Reading a minibinder against Streptococcus cytoplasmic alpha-amylase, one substitution at a time

The target, cytoplasmic alpha-amylase from Streptococcus (possibly a single domain of it): MAYGEQNDYFDDANCIGWVRSGAENQSPIAVLISNDQENSKSMFVGQEWANQTFVDLLENHQGQVTIDEEGYGQFPVSAASVSVWAANTI
The starting design, a 70-residue minibinder: GRLIVIAFEMPLEESNIIVKVFEGLFKRSTVTELENFIIETGYDKDGEVILREIIDKKTGRATIILYFDN

Modelled complex:
């Protein structure tokens, strides 16, 4: 995924998301929004992030997301809320 | 550069004011209409997203996501 590239996930009427790729030494940013129920969405952040954990920068969701070996995270969002995920690399 | 992300949720009328404040920074913008959302995306001169406004059609509230590079 090239720097600044954005991949949109608009496949659910009530839960949409996207991933913005990061530059060298920058985390990708994954955003998920629900207008009704809590939900989750598989979104690609890049294989270079495999086995790393992502956290919600807004602290609206307390869990962590571990990126799988294919470069996907299963990102959650609380009901009628937004979550913004970035790598917890420190 | 570190990327900093800020998110605000507000009524649509206030969201439109925030977008107007930042639209002078946009080189290009797009509007995407989905079934239950309207998304306005503002891009800088390098083609990178600097703002996205997400309007929830059911509630009339909006979320603004701002991207700061630094």
């Amino acid at each position: 995924m090239a720097y600044g590239e954005q991949n949109d996930y608009f496949d659910d009427a009530n839960c949409i998301g996207w991933v913005r790729s990061g530059a060298e030494n920058q985390s990708p940013i994954a955003v998920l929004i629900s207008n009704d129920q809590e939900n989750s969405k598989s979104m690609f952040v890049g294989q270079e992030w495999a086995n790393q954990t992502f956290v919600d920068l807004l602290e609206n969701h307390q869990g962590q997301v571990t990126i799988d070996e294919e470069g996907y995270g299963q990102f959650p969002v609380s009901a009628a809320s937004v979550s913004v995920w970035a790598a917890n690399t420190i | 550069g570190r990327l900093i992300v800020i998110a605000f949720e507000m009524p649509l009328e206030e969201s439109n004011i925030i977008v107007k404040v930042f639209e002078g920074l946009f080189k290009r913008s797009t509007v995407t209409e989905l079934e239950n959302f309207i998304i306005e995306t503002g891009y800088d001169k390098d083609g990178e997203v600097i703002l996205r406004e997400i309007i929830d059609k059911k509630t009339g509230r909006a979320t603004i996501i701002l991207y700061f590079d630094n």

Every structure and every verdict on binding here comes from computed models; nothing has been measured at the bench. Numbers run sequentially along each chain.

The site on the target is mostly a face of β-strands, with loops at its edges. Its middle is greasy: target W18, I16, I29, I33 and V84 offer flat or branched hydrophobic surface. Around this lie polar and charged features, namely target R20, D8, Q26, N14 and N35, along with the small A13 and the aromatic F10. The starting design covers the site with its own strands. Binder F37 and I39 on strand 3 lie over target I16, with F37 also reaching N14 and N35 and I39 reaching F10. Binder I54 and I65 cover target W18. At the polar rim, binder E48 pairs with target R20 and binder R52 with target D8, both as salt bridges. This design is the first baseline, and each step below changes the best design so far.

The first step is K58->G, in a binder loop. Computed binding is essentially unchanged, and the baseline stays as it is. K58 only grazes target N14 and N35, and G58, with no side chain, makes no steady contact at all. A light contact between binder E48 and target Y3 also disappears. A side chain that does so little at the interface probably has little to lose, which would fit the flat result.

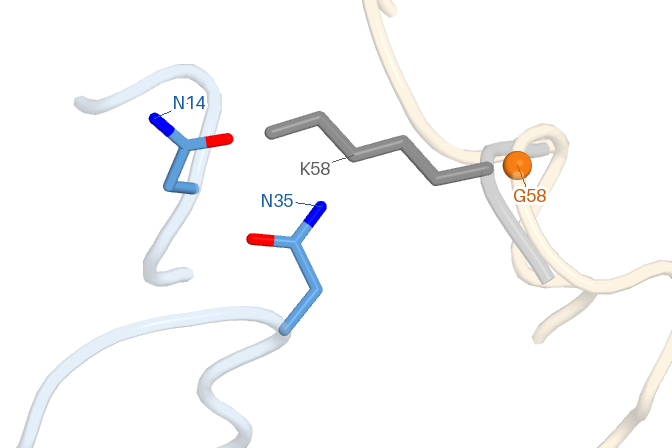
Close-up of K58->G, with the old side chain in gray, the new one in orange and target residues N14 and N35 in blue. The close-ups each come from a single predicted structure, whose polar contacts are dashed; the text goes by what most predictions agree on, which may be fewer bonds.

Next comes F37->M, on binder strand 3. Predicted affinity falls sharply, and F37 is retained. In the baseline, the F37 ring lies against target N14, I16 and N35. With M37 the model no longer settles on a trustworthy placement, so its contacts cannot be read. Methionine is hydrophobic but flexible and has no ring, so a likely reading is that this spot wants the flat, rigid surface of an aromatic.

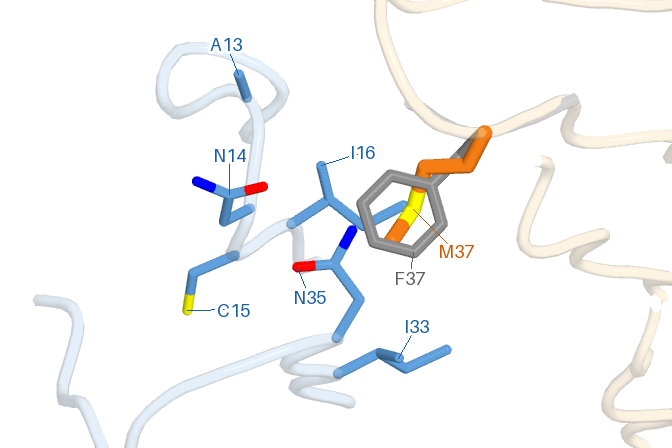
Close-up of F37->M, laid onto the earlier design's pose, with target residues A13, N14, C15, I16, I33 and N35.

The same position is then tried as F37->Y. This gives a predicted loss, plain but smaller than that of methionine, and the baseline is unchanged. Y37 keeps the ring and still touches target N14, I16 and N35, and it adds hydrogen bonds to the backbone of N14 and N35. The contact between binder E48 and target Y3 goes. On paper Y37 has gained more than it lost, so the contacts do not explain the drop; one possibility is that the added polar hydroxyl is costly in a largely hydrophobic spot.

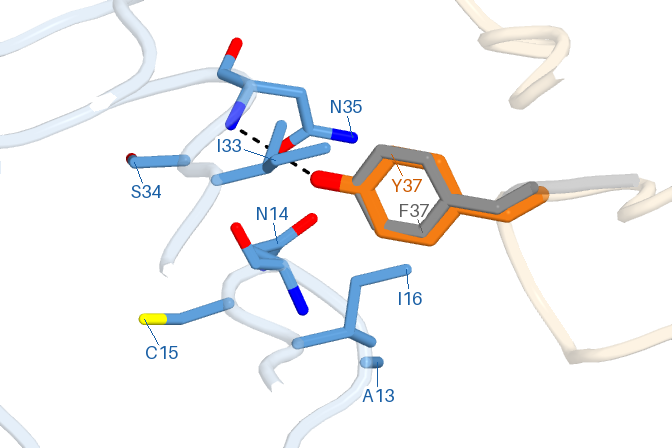
Close-up of F37->Y, with target residues A13, N14, C15, I16, I33, S34 and N35.

The following step makes two substitutions together, L3->H/I54->N. The predicted effect is negative, and large, so neither is carried forward. In the baseline, L3 on strand 1 lies against target R20 and I29, while I54 on strand 4 covers target W18 and I33. The altered design has no reliable modelled placement. Both changes swap a greasy side chain for a polar one, a poor match for W18, I33 and I29, but this step cannot say which of them does the damage.

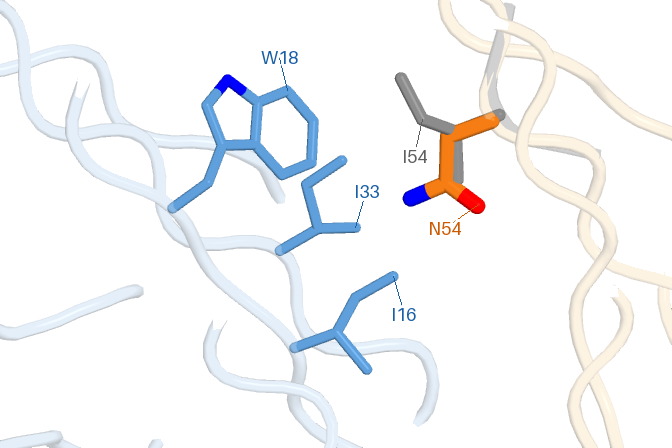
Close-up of I54->N, laid onto the earlier design's pose, with target residues I16, W18 and I33.

D69->Y changes a residue near the end of strand 5. Computed binding goes up by a clear margin, and Y69 joins the baseline. D69 had a hydrogen bond to target Y3. Y69 gives that up and rests against target Q26 instead, where binder L3 now also makes contact. The backbone hydrogen bond from binder G1 to Q26 is lost, as is the touch of E48 on Y3. The exchange is mixed, but a large aromatic offers much more surface than a short acid, which may be what tips it.

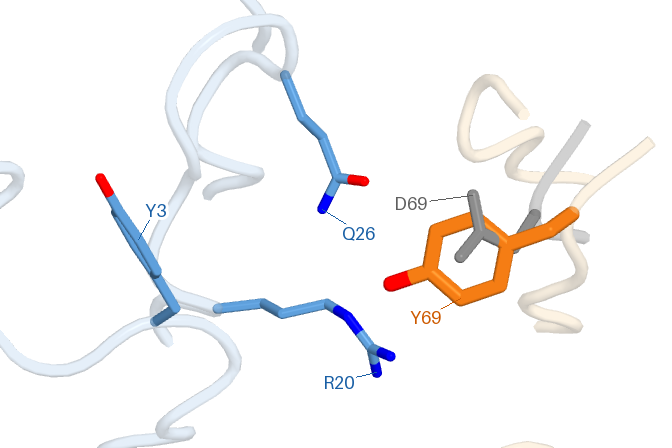
Close-up of D69->Y, with target residues Y3, R20 and Q26.

D56->N, on strand 4, is tested on this new baseline. The result is a predicted loss, and D56 stays. D56 comes only lightly near target N35, whereas N56 sits firmly against it. G1 and L3 both form backbone hydrogen bonds to target Q26, and F37 reaches I33, but the side chains of L3 and Y69 leave Q26. Asparagine is nearly the same size as aspartate and lacks its negative charge, so the charge may matter here, though the contacts do not show how.

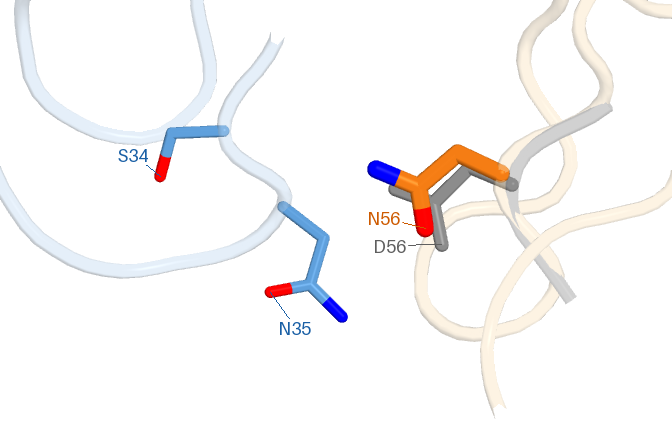
Close-up of D56->N, with target residues S34 and N35.

Two strand 1 residues change together in L3->F/A7->L. Predicted affinity falls by a large amount, and the baseline keeps L3 and A7. F3 still lies on target R20 but loses Q26. L7 keeps the touch on target L58 that A7 had and adds V82. G1 regains its backbone hydrogen bond to Q26, and binder Y67 reaches I29. With contacts gained as well as lost, the likelier problem is bulk, since both new side chains are larger than the ones they replace; the step does not separate them.

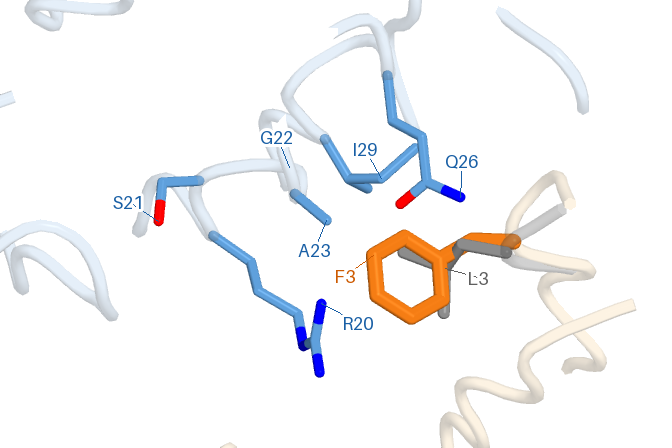
Close-up of L3->F, with target residues R20, S21, G22, A23, Q26 and I29.

F37->M/D56->L returns to two positions already met. Computed binding drops heavily, and neither substitution is kept. This time M37 has a readable position, touching the same target residues as F37 did: N14, I16 and N35. L56 lies against target N35, and Y69 loses Q26. F37->M brought a large predicted loss by itself earlier, so it probably accounts for much of this one, which suggests that touching the right neighbors is no substitute for the ring. What L56 adds or subtracts stays unknown.

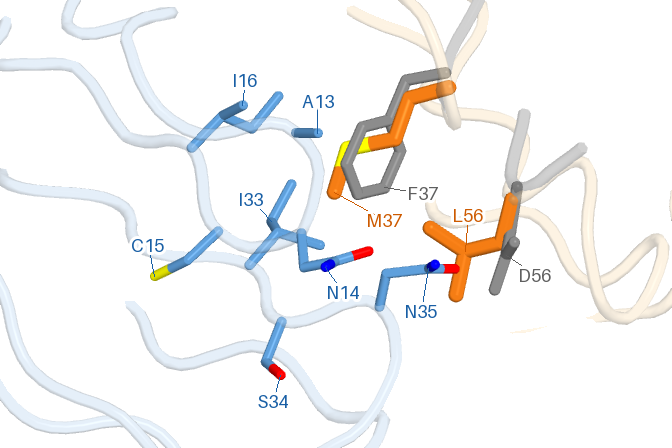
Close-up of F37->M/D56->L, with target residues A13, N14, C15, I16, I33, S34 and N35.

E35->G is a change in the binder loop just before strand 3. The predicted effect is strongly negative, and E35 is retained. E35 rests against target A13, a modest contact on its face. G35 has no side chain to make it, and the model gives no dependable placement of the complex. Glycine also makes a loop more flexible, so the loss may come from the missing contact, a looser loop or both.

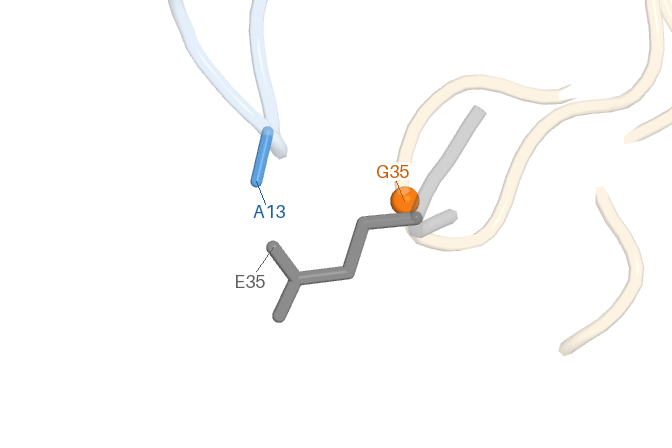
Close-up of E35->G, laid onto the earlier design's pose, with target residue A13.

One residue along, the substitution is N36->F. Computed binding hardly moves, so the baseline stands. The N36 side chain hydrogen-bonds to the backbone of target A13 and to N14, and also touches A13. F36 gives up both hydrogen bonds and lies against A13 and N14 instead. F37 gains a contact with I33, while L3 loses Q26. Phenylalanine cannot hydrogen-bond through its side chain, but its broad surface may make up for that.

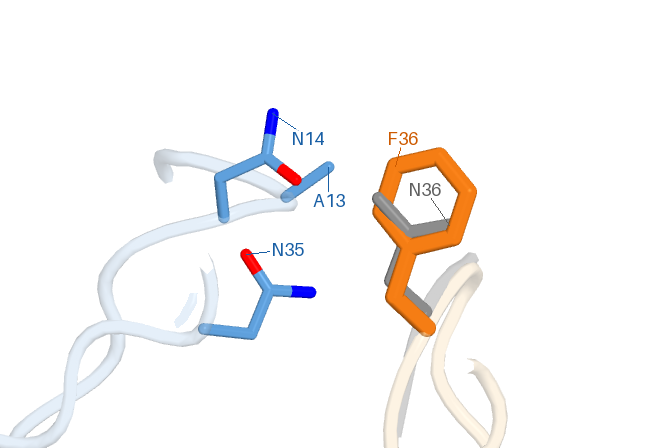
Close-up of N36->F, with target residues A13, N14 and N35.

V5->I/Y67->H pairs a strand 1 change with one on strand 5. There is a predicted loss, and both original residues remain. V5 sits on target I29, while the longer I5 shifts to V84. Y67 hydrogen-bonds to target W18 and lies against R20; H67 stays on R20, now with a hydrogen bond, but gives up W18. L3 also loses Q26. Losing the link to W18 is a plausible cost, though V5->I could share the blame.

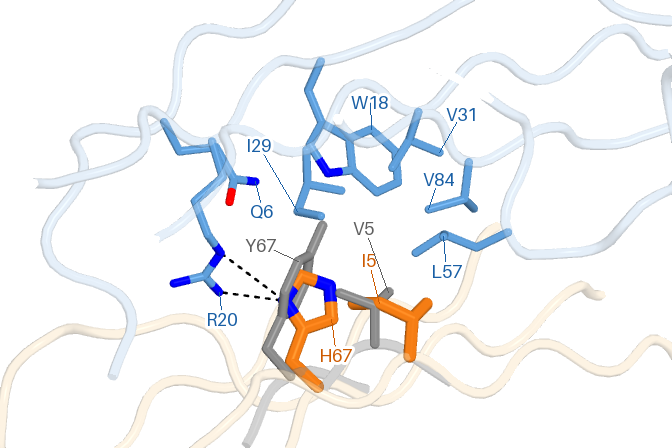
Close-up of Y67->H/V5->I, with target residues Q6, W18, R20, I29, V31, L57 and V84.

A7->W tests strand 1 with the largest side chain of all. Predicted affinity falls far, and A7 stays. W7 touches target L58, as A7 does, and adds V82. Binder E48 picks up Y3, and L3 drops Q26. More contact comes with a much worse prediction, so the likely trouble is size: there may be room for a methyl group here but not for a large ring system.

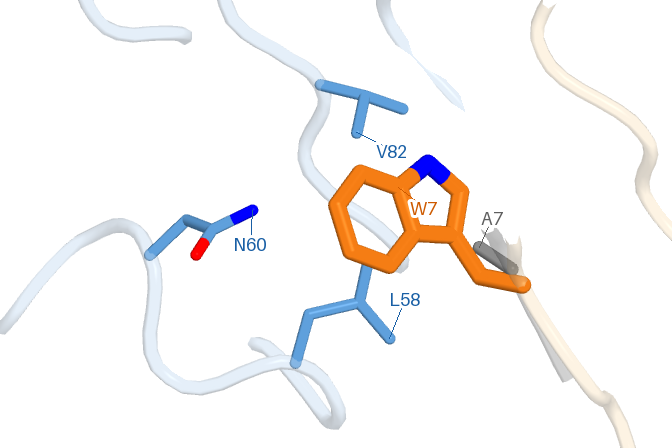
Close-up of A7->W, with target residues L58, N60 and V82.

R2->K/E48->D makes two conservative swaps. Computed binding comes out level, and the baseline is not altered. R2 has no steady contact with the target, and K2 only brushes Q26. E48 forms a salt bridge with target R20; the shorter D48 loses it and sits against Y3. Both substitutions preserve charge, which may be why the pair is tolerated, although a small gain at one position could be hiding a small loss at the other.

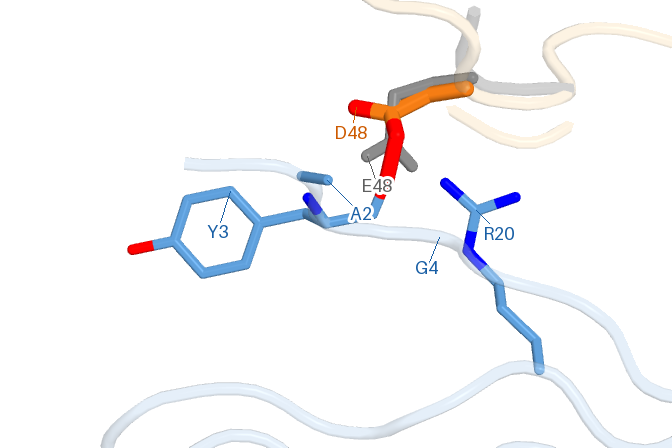
Close-up of E48->D, with target residues A2, Y3, G4 and R20.

I65->V trims a strand 5 side chain by one carbon. There is a predicted gain of clear size, and V65 enters the baseline beside Y69. Both I65 and V65 lie against target W18, so the key contact survives. Y69 loses its touch on Q26. The contact list alone would not foretell an improvement; a slightly slimmer branched side chain may simply fit better against the broad W18 ring.

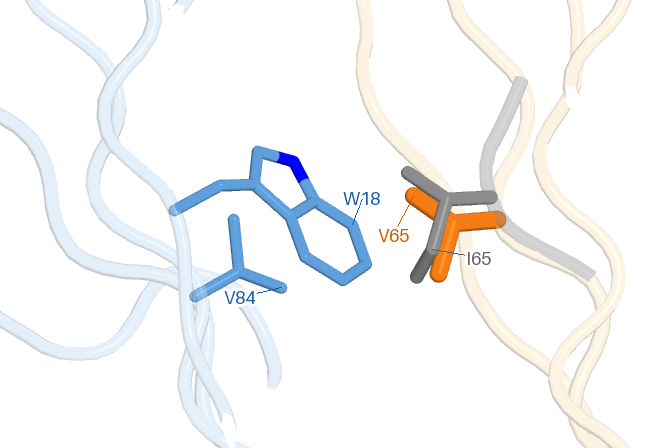
Close-up of I65->V, with target residues W18 and V84.

N36->F/K58->L alters two loop residues on the updated baseline. The predicted effect is negative and severe, so N36 and K58 remain. In this baseline N36 keeps its hydrogen bonds to A13 and N14, and K58 now hydrogen-bonds to target N14 and lies on N35. The double variant has no dependable placement. N36->F was neutral by itself on an earlier baseline, so suspicion falls on K58->L, which puts a greasy side chain beside two polar asparagines, or on the combination.

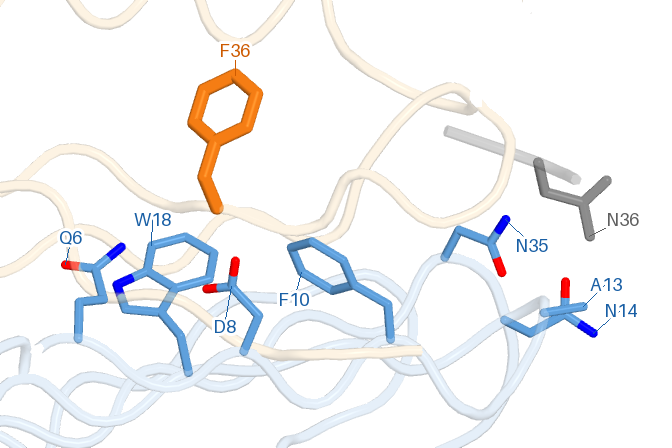
Close-up of N36->F, laid onto the earlier design's pose, with target residues Q6, D8, F10, A13, N14, W18 and N35.

I54->R takes up strand 4 with a single change. Predicted affinity collapses, and I54 stays. I54 covers target W18 and I33, both hydrophobic, while R54 yields no trustworthy pose. Arginine is long and positively charged, and burying that charge against greasy surface is expected to be unfavorable.

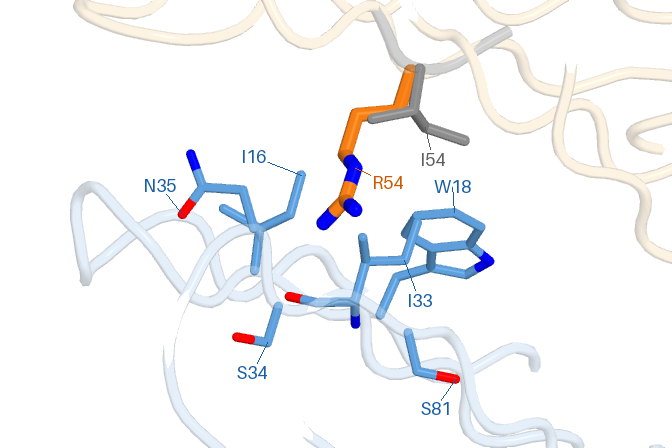
Close-up of I54->R, laid onto the earlier design's pose, with target residues I16, W18, I33, S34, N35 and S81.

E35->D keeps the acid but shortens it by one carbon. Even so, there is a large predicted loss, and E35 is kept. E35 rests on target A13, and D35 only just reaches it. Since the charge is the same, the length of the side chain is the likelier issue, which also fits the poor showing of glycine at this position.

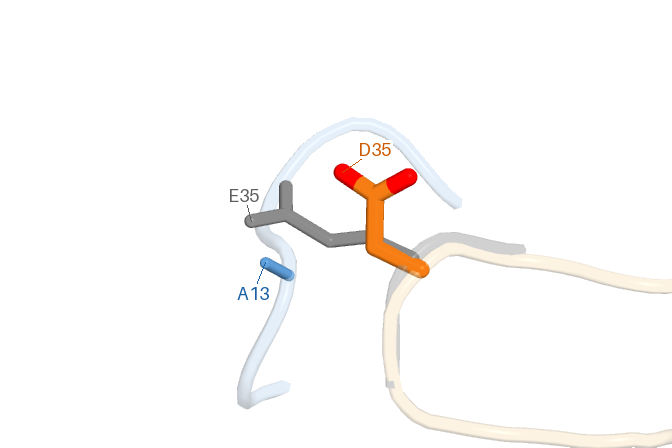
Close-up of E35->D, with target residue A13.

I39->F replaces a branched side chain on strand 3 with an aromatic one. Computed binding goes down steeply, and the baseline holds. I39 nestles against target F10 and I16, whereas F39 leaves the model without a reliable placement. Both residues are hydrophobic, so greasiness is not the issue; the larger, flat ring probably does not fit where the compact isoleucine does.

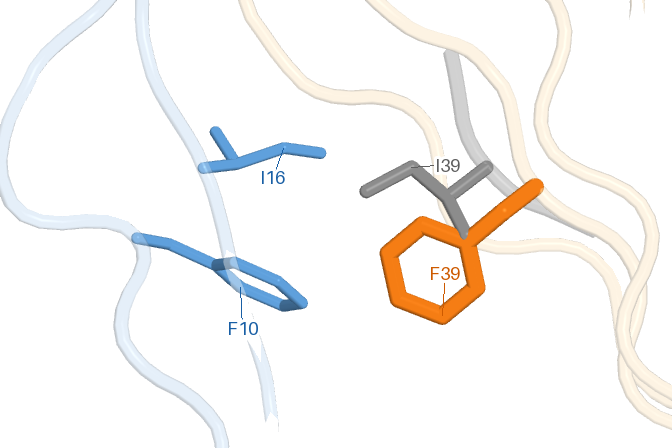
Close-up of I39->F, with target residues F10 and I16.

The last step is E9->T/I54->V, on strands 1 and 4. The predicted effect is positive, by a clear margin, and both changes are adopted. E9 has no steady contact, and T9 only skims target V82. V54 keeps I54's hold on W18 and I33. Binder T63 now touches I33 as well, while V5 loses V84. V54 stays hydrophobic and branched while taking less room, which may help, but no variant separates its share from that of T9.

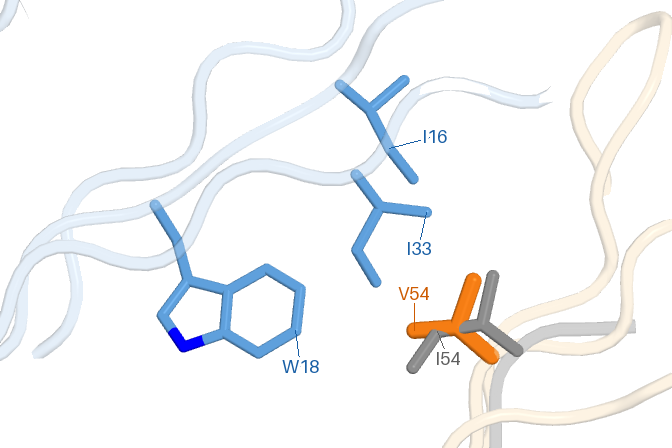
Close-up of I54->V, with target residues I16, W18 and I33.

The best design overall is therefore the one from this last step, carrying D69->Y, I65->V, E9->T and I54->V. Its computed binding is far better than the starting design's, and its interface is modelled with confidence.

The final design: GRLIVIAFTMPLEESNIIVKVFEGLFKRSTVTELENFIIETGYDKDGEVILREVIDKKTGRATIVLYFYN

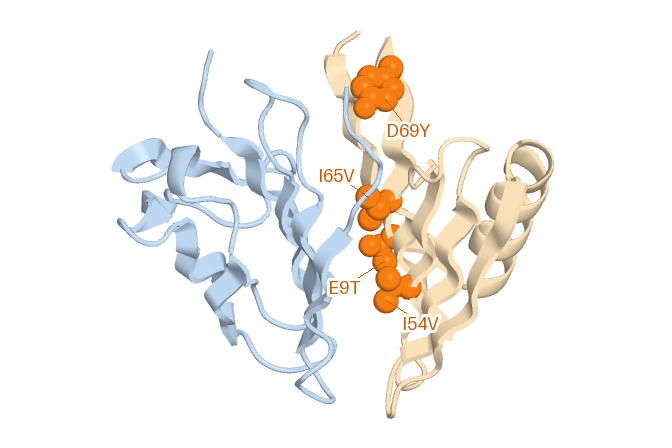
The whole final complex, with the target in pale blue, the binder in pale orange and the side chains that differ from the start as orange spheres.

What does this target want from a binder, as far as the predictions go? Above all, they favor close-fitting hydrophobic side chains over its greasy center. Position 37 calls for phenylalanine: methionine lacks the ring, and tyrosine keeps it but still scores lower. Position 39 favors isoleucine over the bulkier phenylalanine. Over target W18, compact branched side chains do well. Valine is preferred to isoleucine at 65, and it is part of a favorable pair at 54, where arginine is strongly disfavored and asparagine is suspect.

On strand 1, alanine at 7 is favored, since tryptophan fares badly and leucine is doubtful. Leucine at 3 looks sound, though histidine and phenylalanine were each tried there only alongside another change.

At the rim, the predictions favor glutamate at 35, with its full length, and aspartate at 56 over asparagine. Tyrosine at 69 helps even though its contact with target Q26 does not last into the final model. Tyrosine at 67, which bonds to target W18, is worth keeping, with the caution that histidine was tested only together with a change at 5. The salt bridge from R52 to target D8 persists to the end but was never tested by substitution.

Other positions are more forgiving. Phenylalanine is tolerated at 36 and glycine at 58, though leucine at 58 is a risk, and aspartate at 48 passes when paired with lysine at 2.

The things to avoid are charge over W18 and I33, extra bulk at 7 and 39, and a shortened side chain at 35. The broader lesson is that a longer list of contacts does not guarantee a better prediction: W7 and Y37 both add contacts and both lose ground, while V65 gains with its main contact unchanged.